The target was a DUF4325 domain-containing protein from Gammaproteobacteria, and the binder was a nanobody, each numbered sequentially along its chain.

Target sequence: MSIIINVGEEFYPRPAGRFYTDGSHSGQRFREEILVPAISQLGTNDKLIVDFSTVTMAGSSFLEESFGGLIRKRKITKEHLLNILEIITKRKIIKERVYEYINDAKPD

Starting nanobody: QVQLQESGGGLVQAGGSLRLSCAASGSSITRYYTTWYRQAPGKQREWVATMNYKGYIVYASSVEGRFTLSRDNAKNTVYLQMNSLKPEDTAVYYCNLAGERSNYWGQGTQVTVSS

Structure prediction before any mutation:
Amino acid sequence: MSIIINVGEEFYPRPAGRFYTDGSHSGQRFREEILVPAISQLGTNDKLIVDFSTVTMAGSSFLEESFGGLIRKRKITKEHLLNILEIITKRKIIKERVYEYINDAKPD
Amino acid sequence: QVQLQESGGGLVQAGGSLRLSCAASGSSITRYYTTWYRQAPGKQREWVATMNYKGYIVYASSVEGRFTLSRDNAKNTVYLQMNSLKPEDTAVYYCNLAGERSNYWGQGTQVTVSS
């Protein structure tokens, strides 16, 4: 079954910061506590649908650590992530930045 | 308790159109994400499109440009307009409403596209 994450309501309407030490709603926290568990529960042909339409702002460090960090820190391949990820957003720039960070990321 | 009734499936020639309906009762559709899935015989279920409760939509690449998801809040009904149908669109189509702690499914409606 595809998994839907309502970022604004299930995490925070203004996520920001990169690491746990930067605040309560950082990219590291979103990756580790929301994205990784959701990805591990996906079935074959299922999508991870991340809804940013309820977010009023999302910082660049938050987006890069959340999504680029899947490739850098959690060894999820770029090809797999691009295949499963779908983004709902009011603002095209959020979707563009997420895909840019995924494409630029390299395994640590 | 939310109940869903799907309708509008049928047999159609390639290139034709169908409109599927998913009528909900027991709660407003605006409280849920609406997703259409499809399953062809002998294949795994495939995600088609999702609409959030504010009407923002994402489509599978295989249907984008051909299918349109919409809703009528007064009728509490979600629609999937399917244009330019292809034989590979043949499947049972399922409507799903997803909330924070709830997930409701219709029984499915058969779409058959002949060449």

Structures and changes in binding alike came from a prediction model; nothing was measured in the laboratory.

The first variant, Y33R+Y56L, was made on the starting nanobody, which served as the parent. It was predicted to show much weaker binding than the parent. In the parent, Tyr33 of CDR1 packed on target residues Ile4, Asn6 and Asp51 and hydrogen-bonded to Asn6 and Asp51, while Tyr56 of CDR2 packed on Ser53 and Lys90 in the target's loops. The model could not place the variant with confidence, so no new contacts could be read for Arg33 or Leu56. Arginine's positive charge might have suited Asp51, but it gave up the aromatic ring that lay against Ile4, which may have contributed. The two mutations were not separated, and the parent was kept.

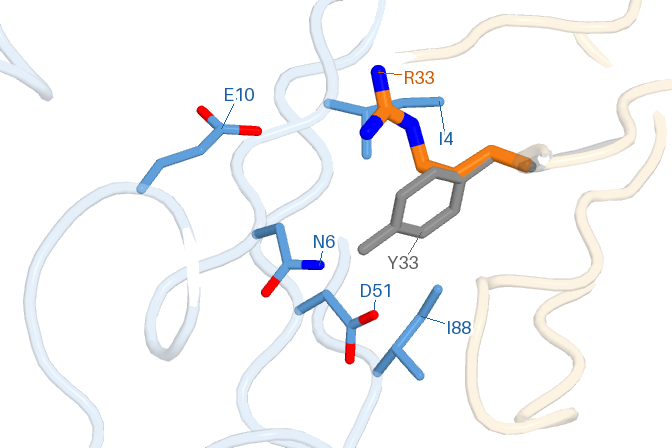
The Y33R mutation is shown laid onto the parent's pose, with the old side chain in gray, the new one in orange and target residues including Ile4, Asn6 and Asp51 in blue. Here and below, any dashes link polar atoms that lie close in one sampled model; the text goes by what most predictions agree on, which may be fewer bonds.

The second variant was V58T+N103E. Predicted binding with these mutations worsened greatly. Val58, in CDR2, had packed on target residues Glu86 and Ile88, both in a strand, and Asn103, in CDR3, had only brushed Met1 at the start of the target chain. No reliable placement was obtained for Thr58 or Glu103. Threonine is close to valine in size but more polar, so it was probably a poorer partner for Ile88. The contribution of Glu103 could not be told apart here, and neither mutation was retained.

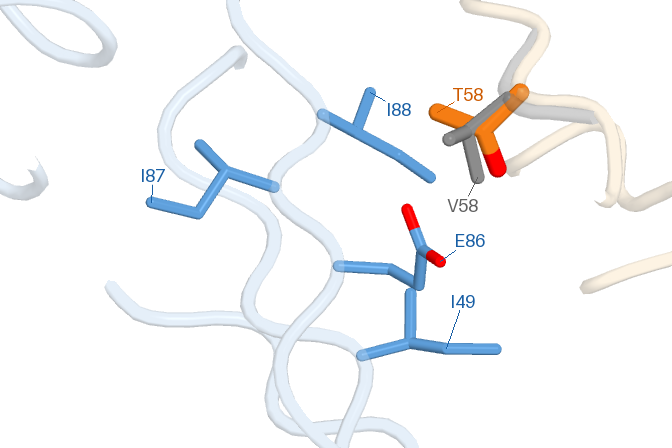
The V58T mutation is shown laid onto the parent's pose, with target residues Ile49, Glu86, Ile87 and Ile88.

The third variant combined two CDR2 mutations, T50Y+Y53F. Following them, predicted binding to the target was greatly reduced. Thr50 had packed on the target's Ile49, in a strand, and Tyr53 had hydrogen-bonded to the target's Asn6 and Glu9. The modelled complex was too uncertain to show what Tyr50 or Phe53 did instead. Tyrosine is much larger than threonine, and its bulk was possibly hard to fit beside Ile49. The parent was again unchanged.

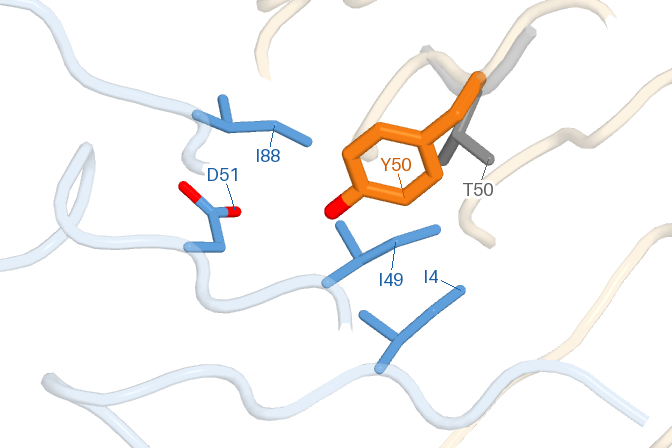
The T50Y mutation is shown laid onto the parent's pose, with target residues Ile4, Ile49, Asp51 and Ile88.

The fourth variant was Y53H+A98L, and its affinity for the target was estimated to be close to that of the parent. This time the complex was placed well enough to compare contacts. His53 lost the hydrogen bonds of Tyr53 and made only slight contact with target residues Asn6, Glu9 and Thr54. In CDR3, Ala98 had scarcely met Ile4, whereas Leu98 packed on it. A larger hydrophobic side chain suits isoleucine, and this gain may have offset the loss at position 53. With no advantage predicted, neither mutation was carried forward.

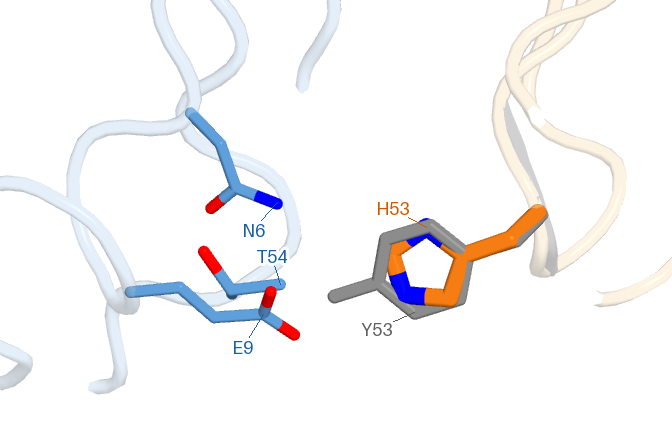
The Y53H mutation is shown with target residues Asn6, Glu9 and Thr54.

The fifth variant, Y33F+N52S, was likewise predicted to show much weaker binding than the parent. Besides the contacts of Tyr33 with Ile4, Asn6 and Asp51, it altered Asn52 of CDR2, which had hydrogen-bonded to the target's Asp51 and Ser53. Neither new residue could be positioned with confidence. Phenylalanine keeps the aromatic ring but lacks the hydroxyl group, so it could not replace the side-chain hydrogen bonds of Tyr33; this was a likely factor, although N52S changed a second polar contact at the same time. Both original residues stayed.

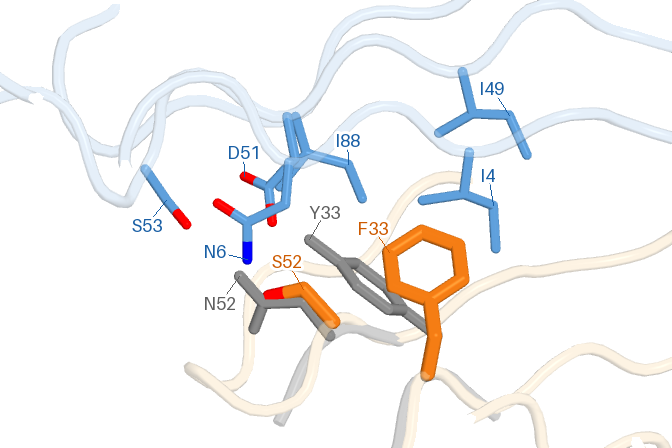
The Y33F and N52S mutations are shown laid onto the parent's pose, with target residues including Asn6, Asp51 and Ser53.

In the sixth variant, Y33F was paired with Y53G. Predicted binding with Y33F+Y53G worsened greatly. The parent's hydrogen bonds from Tyr33 to Asn6 and Asp51, and from Tyr53 to Asn6 and Glu9, were both at stake, and the model gave no dependable pose from which to read their replacements. The missing hydroxyl at position 33 again offered a plausible reason. Glycine also removed the whole side chain at position 53, so the loss could not be assigned to one mutation. The parent remained in place.

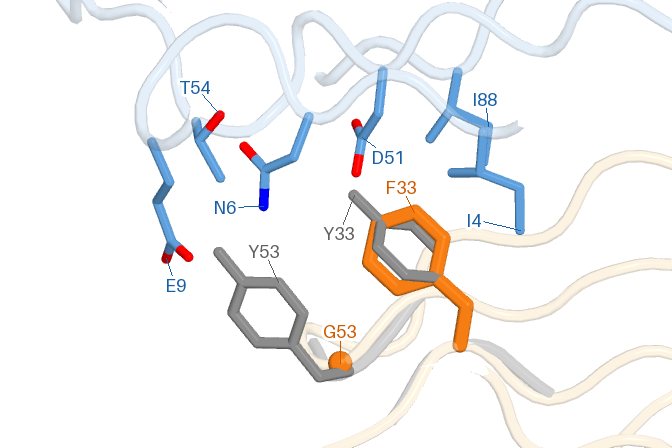
The Y33F and Y53G mutations are shown laid onto the parent's pose, with target residues including Asn6, Glu9 and Asp51.

The seventh variant returned to position 58 with V58S+N103E. Following these mutations, predicted binding to the target was greatly reduced. Val58 had offered a hydrophobic surface to Ile88 and also packed on Glu86; Asn103 had made only marginal contact with Met1. The arrangement of Ser58 and Glu103 was left unresolved. Serine is smaller and more polar than valine, which probably made it a weak match for Ile88. Because N103E had also accompanied V58T, its own effect was still unknown. Val58 and Asn103 were kept.

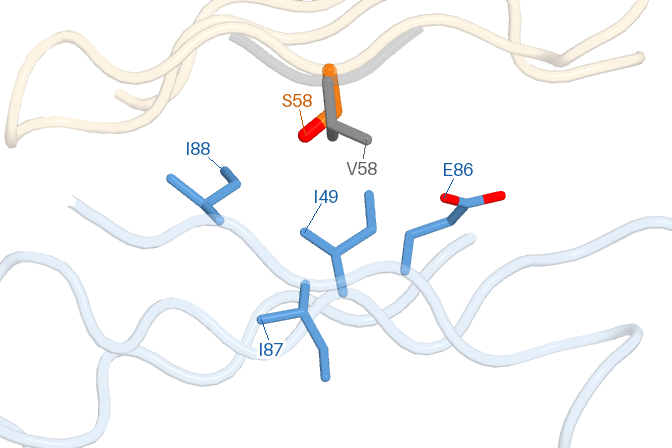
The V58S mutation is shown laid onto the parent's pose, with target residues Ile49, Glu86, Ile87 and Ile88.

The eighth variant was Y33L+Y53F, whose affinity for the target was estimated to be far lower than that of the parent. Leu33 could still in principle offer a hydrophobic surface to Ile4, but it had neither the aromatic ring nor the hydroxyl of Tyr33, and so could not form side-chain hydrogen bonds with Asn6 or Asp51. That loss may have mattered. Phe53 likewise lacked the hydroxyl of Tyr53, which had bonded to Asn6 and Glu9. No trustworthy contacts were available for either new residue, and the parent was not replaced.

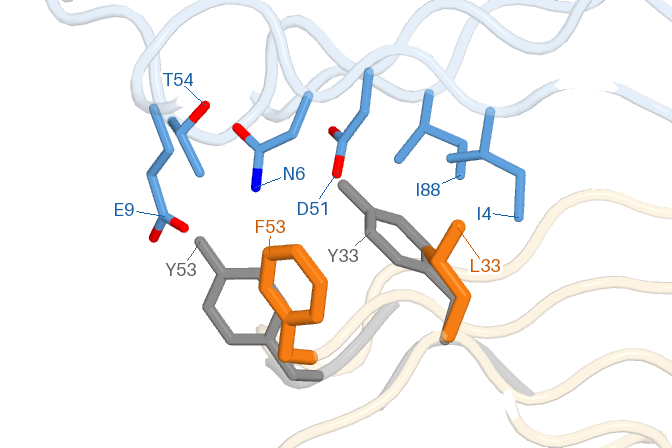
The Y33L and Y53F mutations are shown laid onto the parent's pose, with target residues including Ile4, Asn6, Glu9 and Asp51.

The ninth variant, Y33F+Y53P, was predicted to show much weaker binding than the parent. It again took the hydroxyl from position 33, facing target residues Asn6 and Asp51, and this time put a rigid proline in place of Tyr53, which had bonded to Asn6 and Glu9. The binding pose could not be predicted with confidence. The lost polar contacts of Tyr33 remained a reasonable partial explanation, but the effect of proline was not isolated. Neither mutation was adopted.

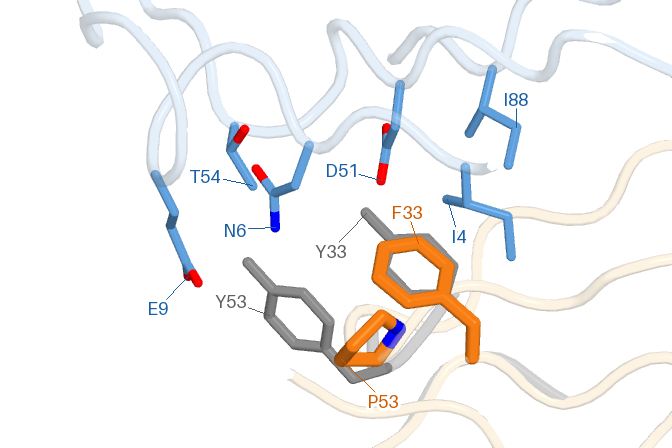
The Y33F and Y53P mutations are shown laid onto the parent's pose, with target residues including Asn6, Glu9 and Asp51.

The tenth variant was T50F+Y53A. Predicted binding with these mutations worsened greatly. Thr50 had packed on the target's Ile49, and Tyr53 had hydrogen-bonded to Asn6 and Glu9. What Phe50 and Ala53 contacted could not be established. Phenylalanine is hydrophobic, as is Ile49, so polarity alone did not account for the result; as with T50Y, the added bulk may have been the difficulty. The parent kept Thr50 and Tyr53.

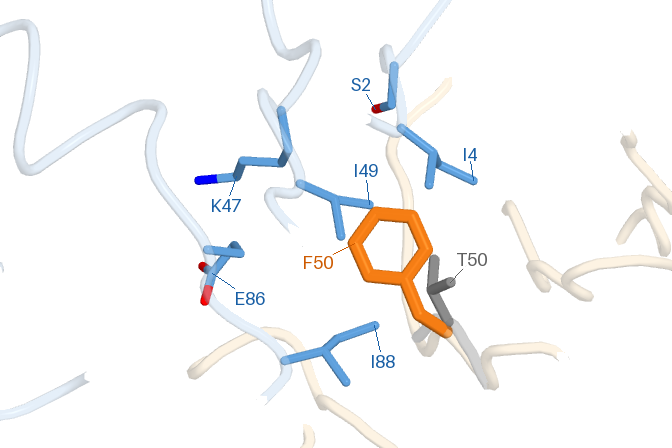
The T50F mutation is shown laid onto the parent's pose, with target residues including Lys47, Ile49, Glu86 and Ile88.

The eleventh variant kept the same change at position 50 but joined it to a polar residue, as T50F+Y53N. Following these mutations, predicted binding to the target was greatly reduced. Asn53 could in principle still hydrogen-bond, unlike Ala53, yet no confident placement showed whether it reached Asn6 or Glu9. The size of Phe50 beside Ile49 was again a possible cause, though the pair was never split. The starting nanobody was still the parent.

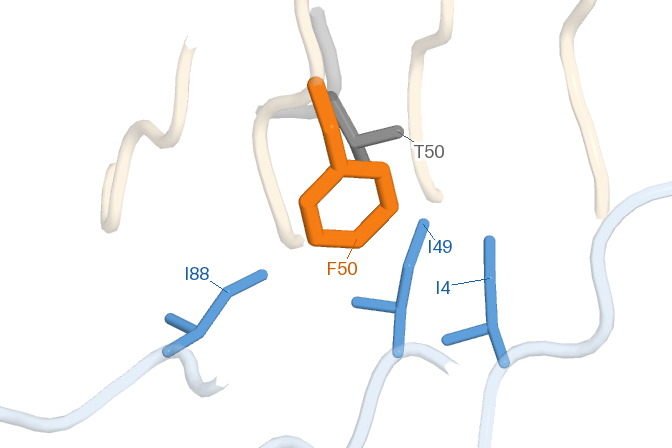
The T50F mutation is shown laid onto the parent's pose, with target residues Ile4, Ile49 and Ile88.

The twelfth variant, Y53Q+N103E, had an affinity for the target estimated to be higher than that of the parent. The contacts gave only a partial account of this. Gln53 made no lasting contact with the target, so the hydrogen bonds of Tyr53 to Asn6 and Glu9 were gone, and Glu103 touched Met1 as lightly as Asn103 had. The one visible gain was elsewhere, where the binder's framework residue Arg45 now packed on Met1. Neither mutation could be credited alone. Both were carried forward, giving a new parent with Gln53 and Glu103.

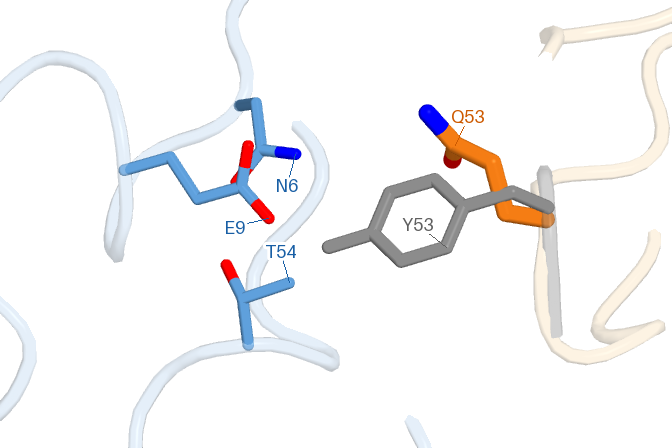
The Y53Q mutation is shown with target residues Asn6, Glu9 and Thr54.

The thirteenth variant added Y56L+E103I to that parent and was predicted to show stronger binding than it. Leu56 kept the contact with the target's Lys90 and exchanged Ser53 for Ile88, while Ile103 packed on Met1, which Glu103 had barely met. Both mutations set hydrophobic side chains against hydrophobic target residues, a likely benefit. In addition, the side chains of Tyr37 and Lys54 gained hydrogen bonds to the backbone of Ser2 and Ser53, respectively, while a bond from Gln44 to Asn45 was lost. The mutations were not tested apart; both were retained, so the parent now carried Gln53, Leu56 and Ile103.

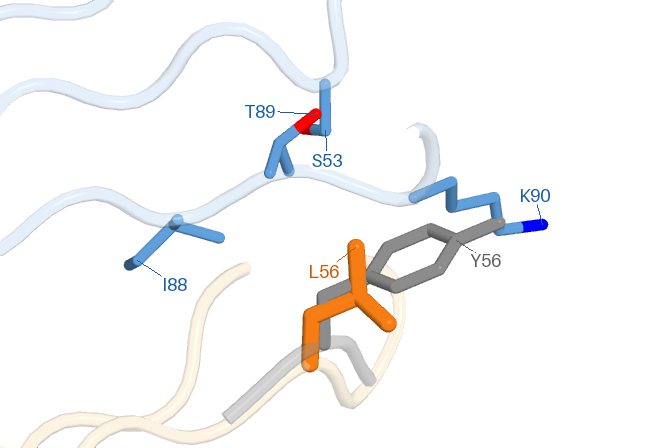
The Y56L mutation is shown with target residues Ser53, Ile88, Thr89 and Lys90.

The fourteenth variant was N52S+L56T. Predicted binding with these mutations worsened greatly, although contacts could be read. Ser52 still packed on Ile88 but lost the hydrogen bonds of Asn52 to Asp51 and Ser53. Thr56 kept Ile88 and traded Lys90 for Thr89. Thr50 no longer packed on Ile49, and the bonds of Tyr37 and Lys54 to the target's backbone disappeared. The shorter serine side chain probably contributed through the lost polar contacts, but the threonine's share was not isolated. The parent was retained.

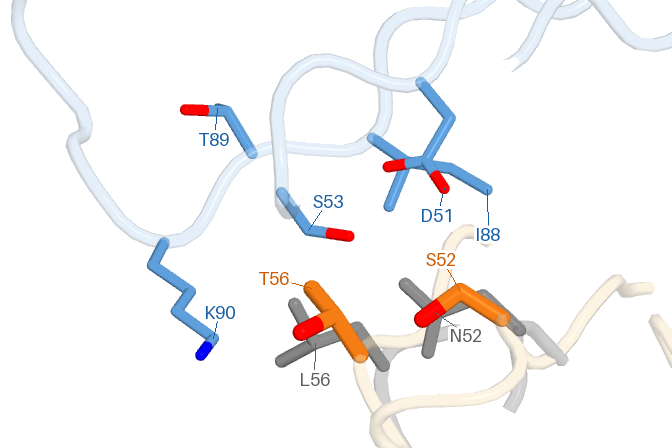
The N52S and L56T mutations are shown with target residues including Asp51, Ser53, Ile88 and Lys90.

The fifteenth variant was L56E+Y59W. Following these mutations, predicted binding to the target was greatly reduced. Glu56 still packed on Lys90, an oppositely charged partner, but lost Ile88 and brought a negative charge near the target's Asp51. That repulsion was a plausible cause. Trp59 met Glu86 only lightly, just as Tyr59 had, so its contacts explained little. Tyr37 also stopped packing on Ser2, while Gln44 gained a hydrogen bond to Asn45. Leu56 and Tyr59 were kept.

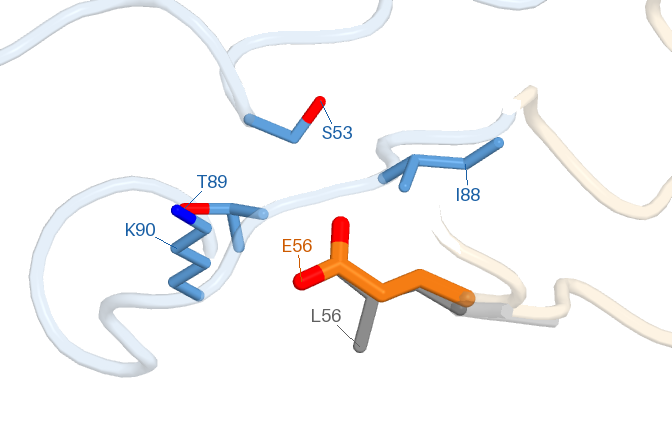
The L56E mutation is shown with target residues Ser53, Ile88, Thr89 and Lys90.

The sixteenth variant, Y33W+N52L, had an affinity for the target estimated to be far lower than that of the parent. Tryptophan kept an aromatic side chain at position 33 but not tyrosine's hydroxyl, and Leu52 could not make the side-chain hydrogen bonds of Asn52 to Asp51 and Ser53. The loss of polar groups facing Asp51 was therefore a likely factor, though the pose was too uncertain to show the new contacts. Neither mutation was accepted.

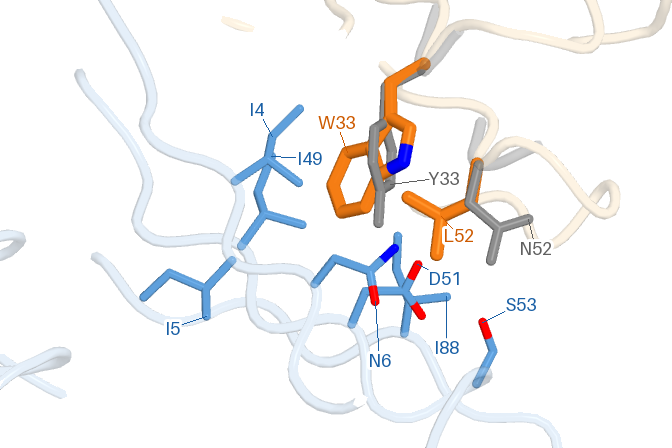
The Y33W and N52L mutations are shown laid onto the parent's pose, with target residues including Ile4, Asn6, Asp51 and Ser53.

The best design overall was therefore the thirteenth variant, which differed from the starting nanobody by Y53Q, Y56L and N103I. Its binding was predicted to be far stronger than that of the start, with a confidently modelled interface.

Final nanobody: QVQLQESGGGLVQAGGSLRLSCAASGSSITRYYTTWYRQAPGKQREWVATMNQKGLIVYASSVEGRFTLSRDNAKNTVYLQMNSLKPEDTAVYYCNLAGERSIYWGQGTQVTVSS

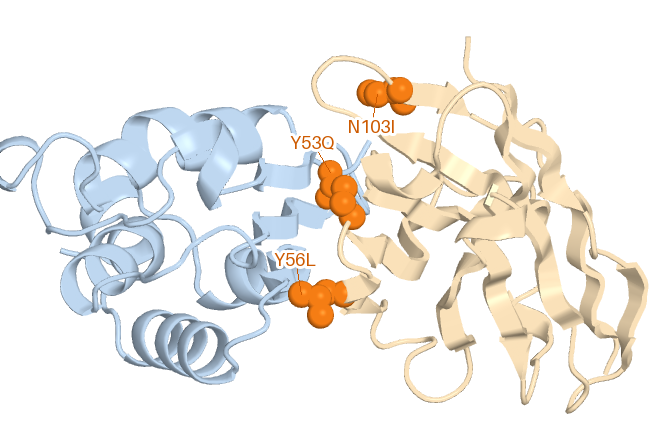
The whole final complex is shown with the target in pale blue, the binder in pale orange and the side chains that differ from the start as orange spheres.

Taken together, the predictions favored a binder that met this target with both polar and hydrophobic side chains. At position 33 they favored tyrosine, which combined a ring against Ile4 with hydrogen bonds to Asn6 and Asp51; arginine, phenylalanine, leucine and tryptophan all fared much worse, though always alongside a second mutation. Asparagine at position 52 was favored for its bonds to Asp51 and Ser53, with the same reservation about serine and leucine.

Near Ile49, a small residue such as Thr50 was preferred, and large aromatic ones were best avoided, although these too were tried only in pairs. Near Ile88, the predictions favored hydrophobic side chains at positions 58 and 56: valine over threonine or serine at the first, and leucine at the second, where an acid near Asp51 looked especially unpromising. Isoleucine at position 103 suited Met1. Position 53 was more permissive, since histidine and glutamine were both tolerated without the hydrogen bonds of tyrosine; the other replacements there were tried only beside changes at positions 33 or 50 and remained unjudged. Framework residues Tyr37, Gln44, Trp47 and Trp105 also contacted the target but were never varied, so keeping them was the cautious choice.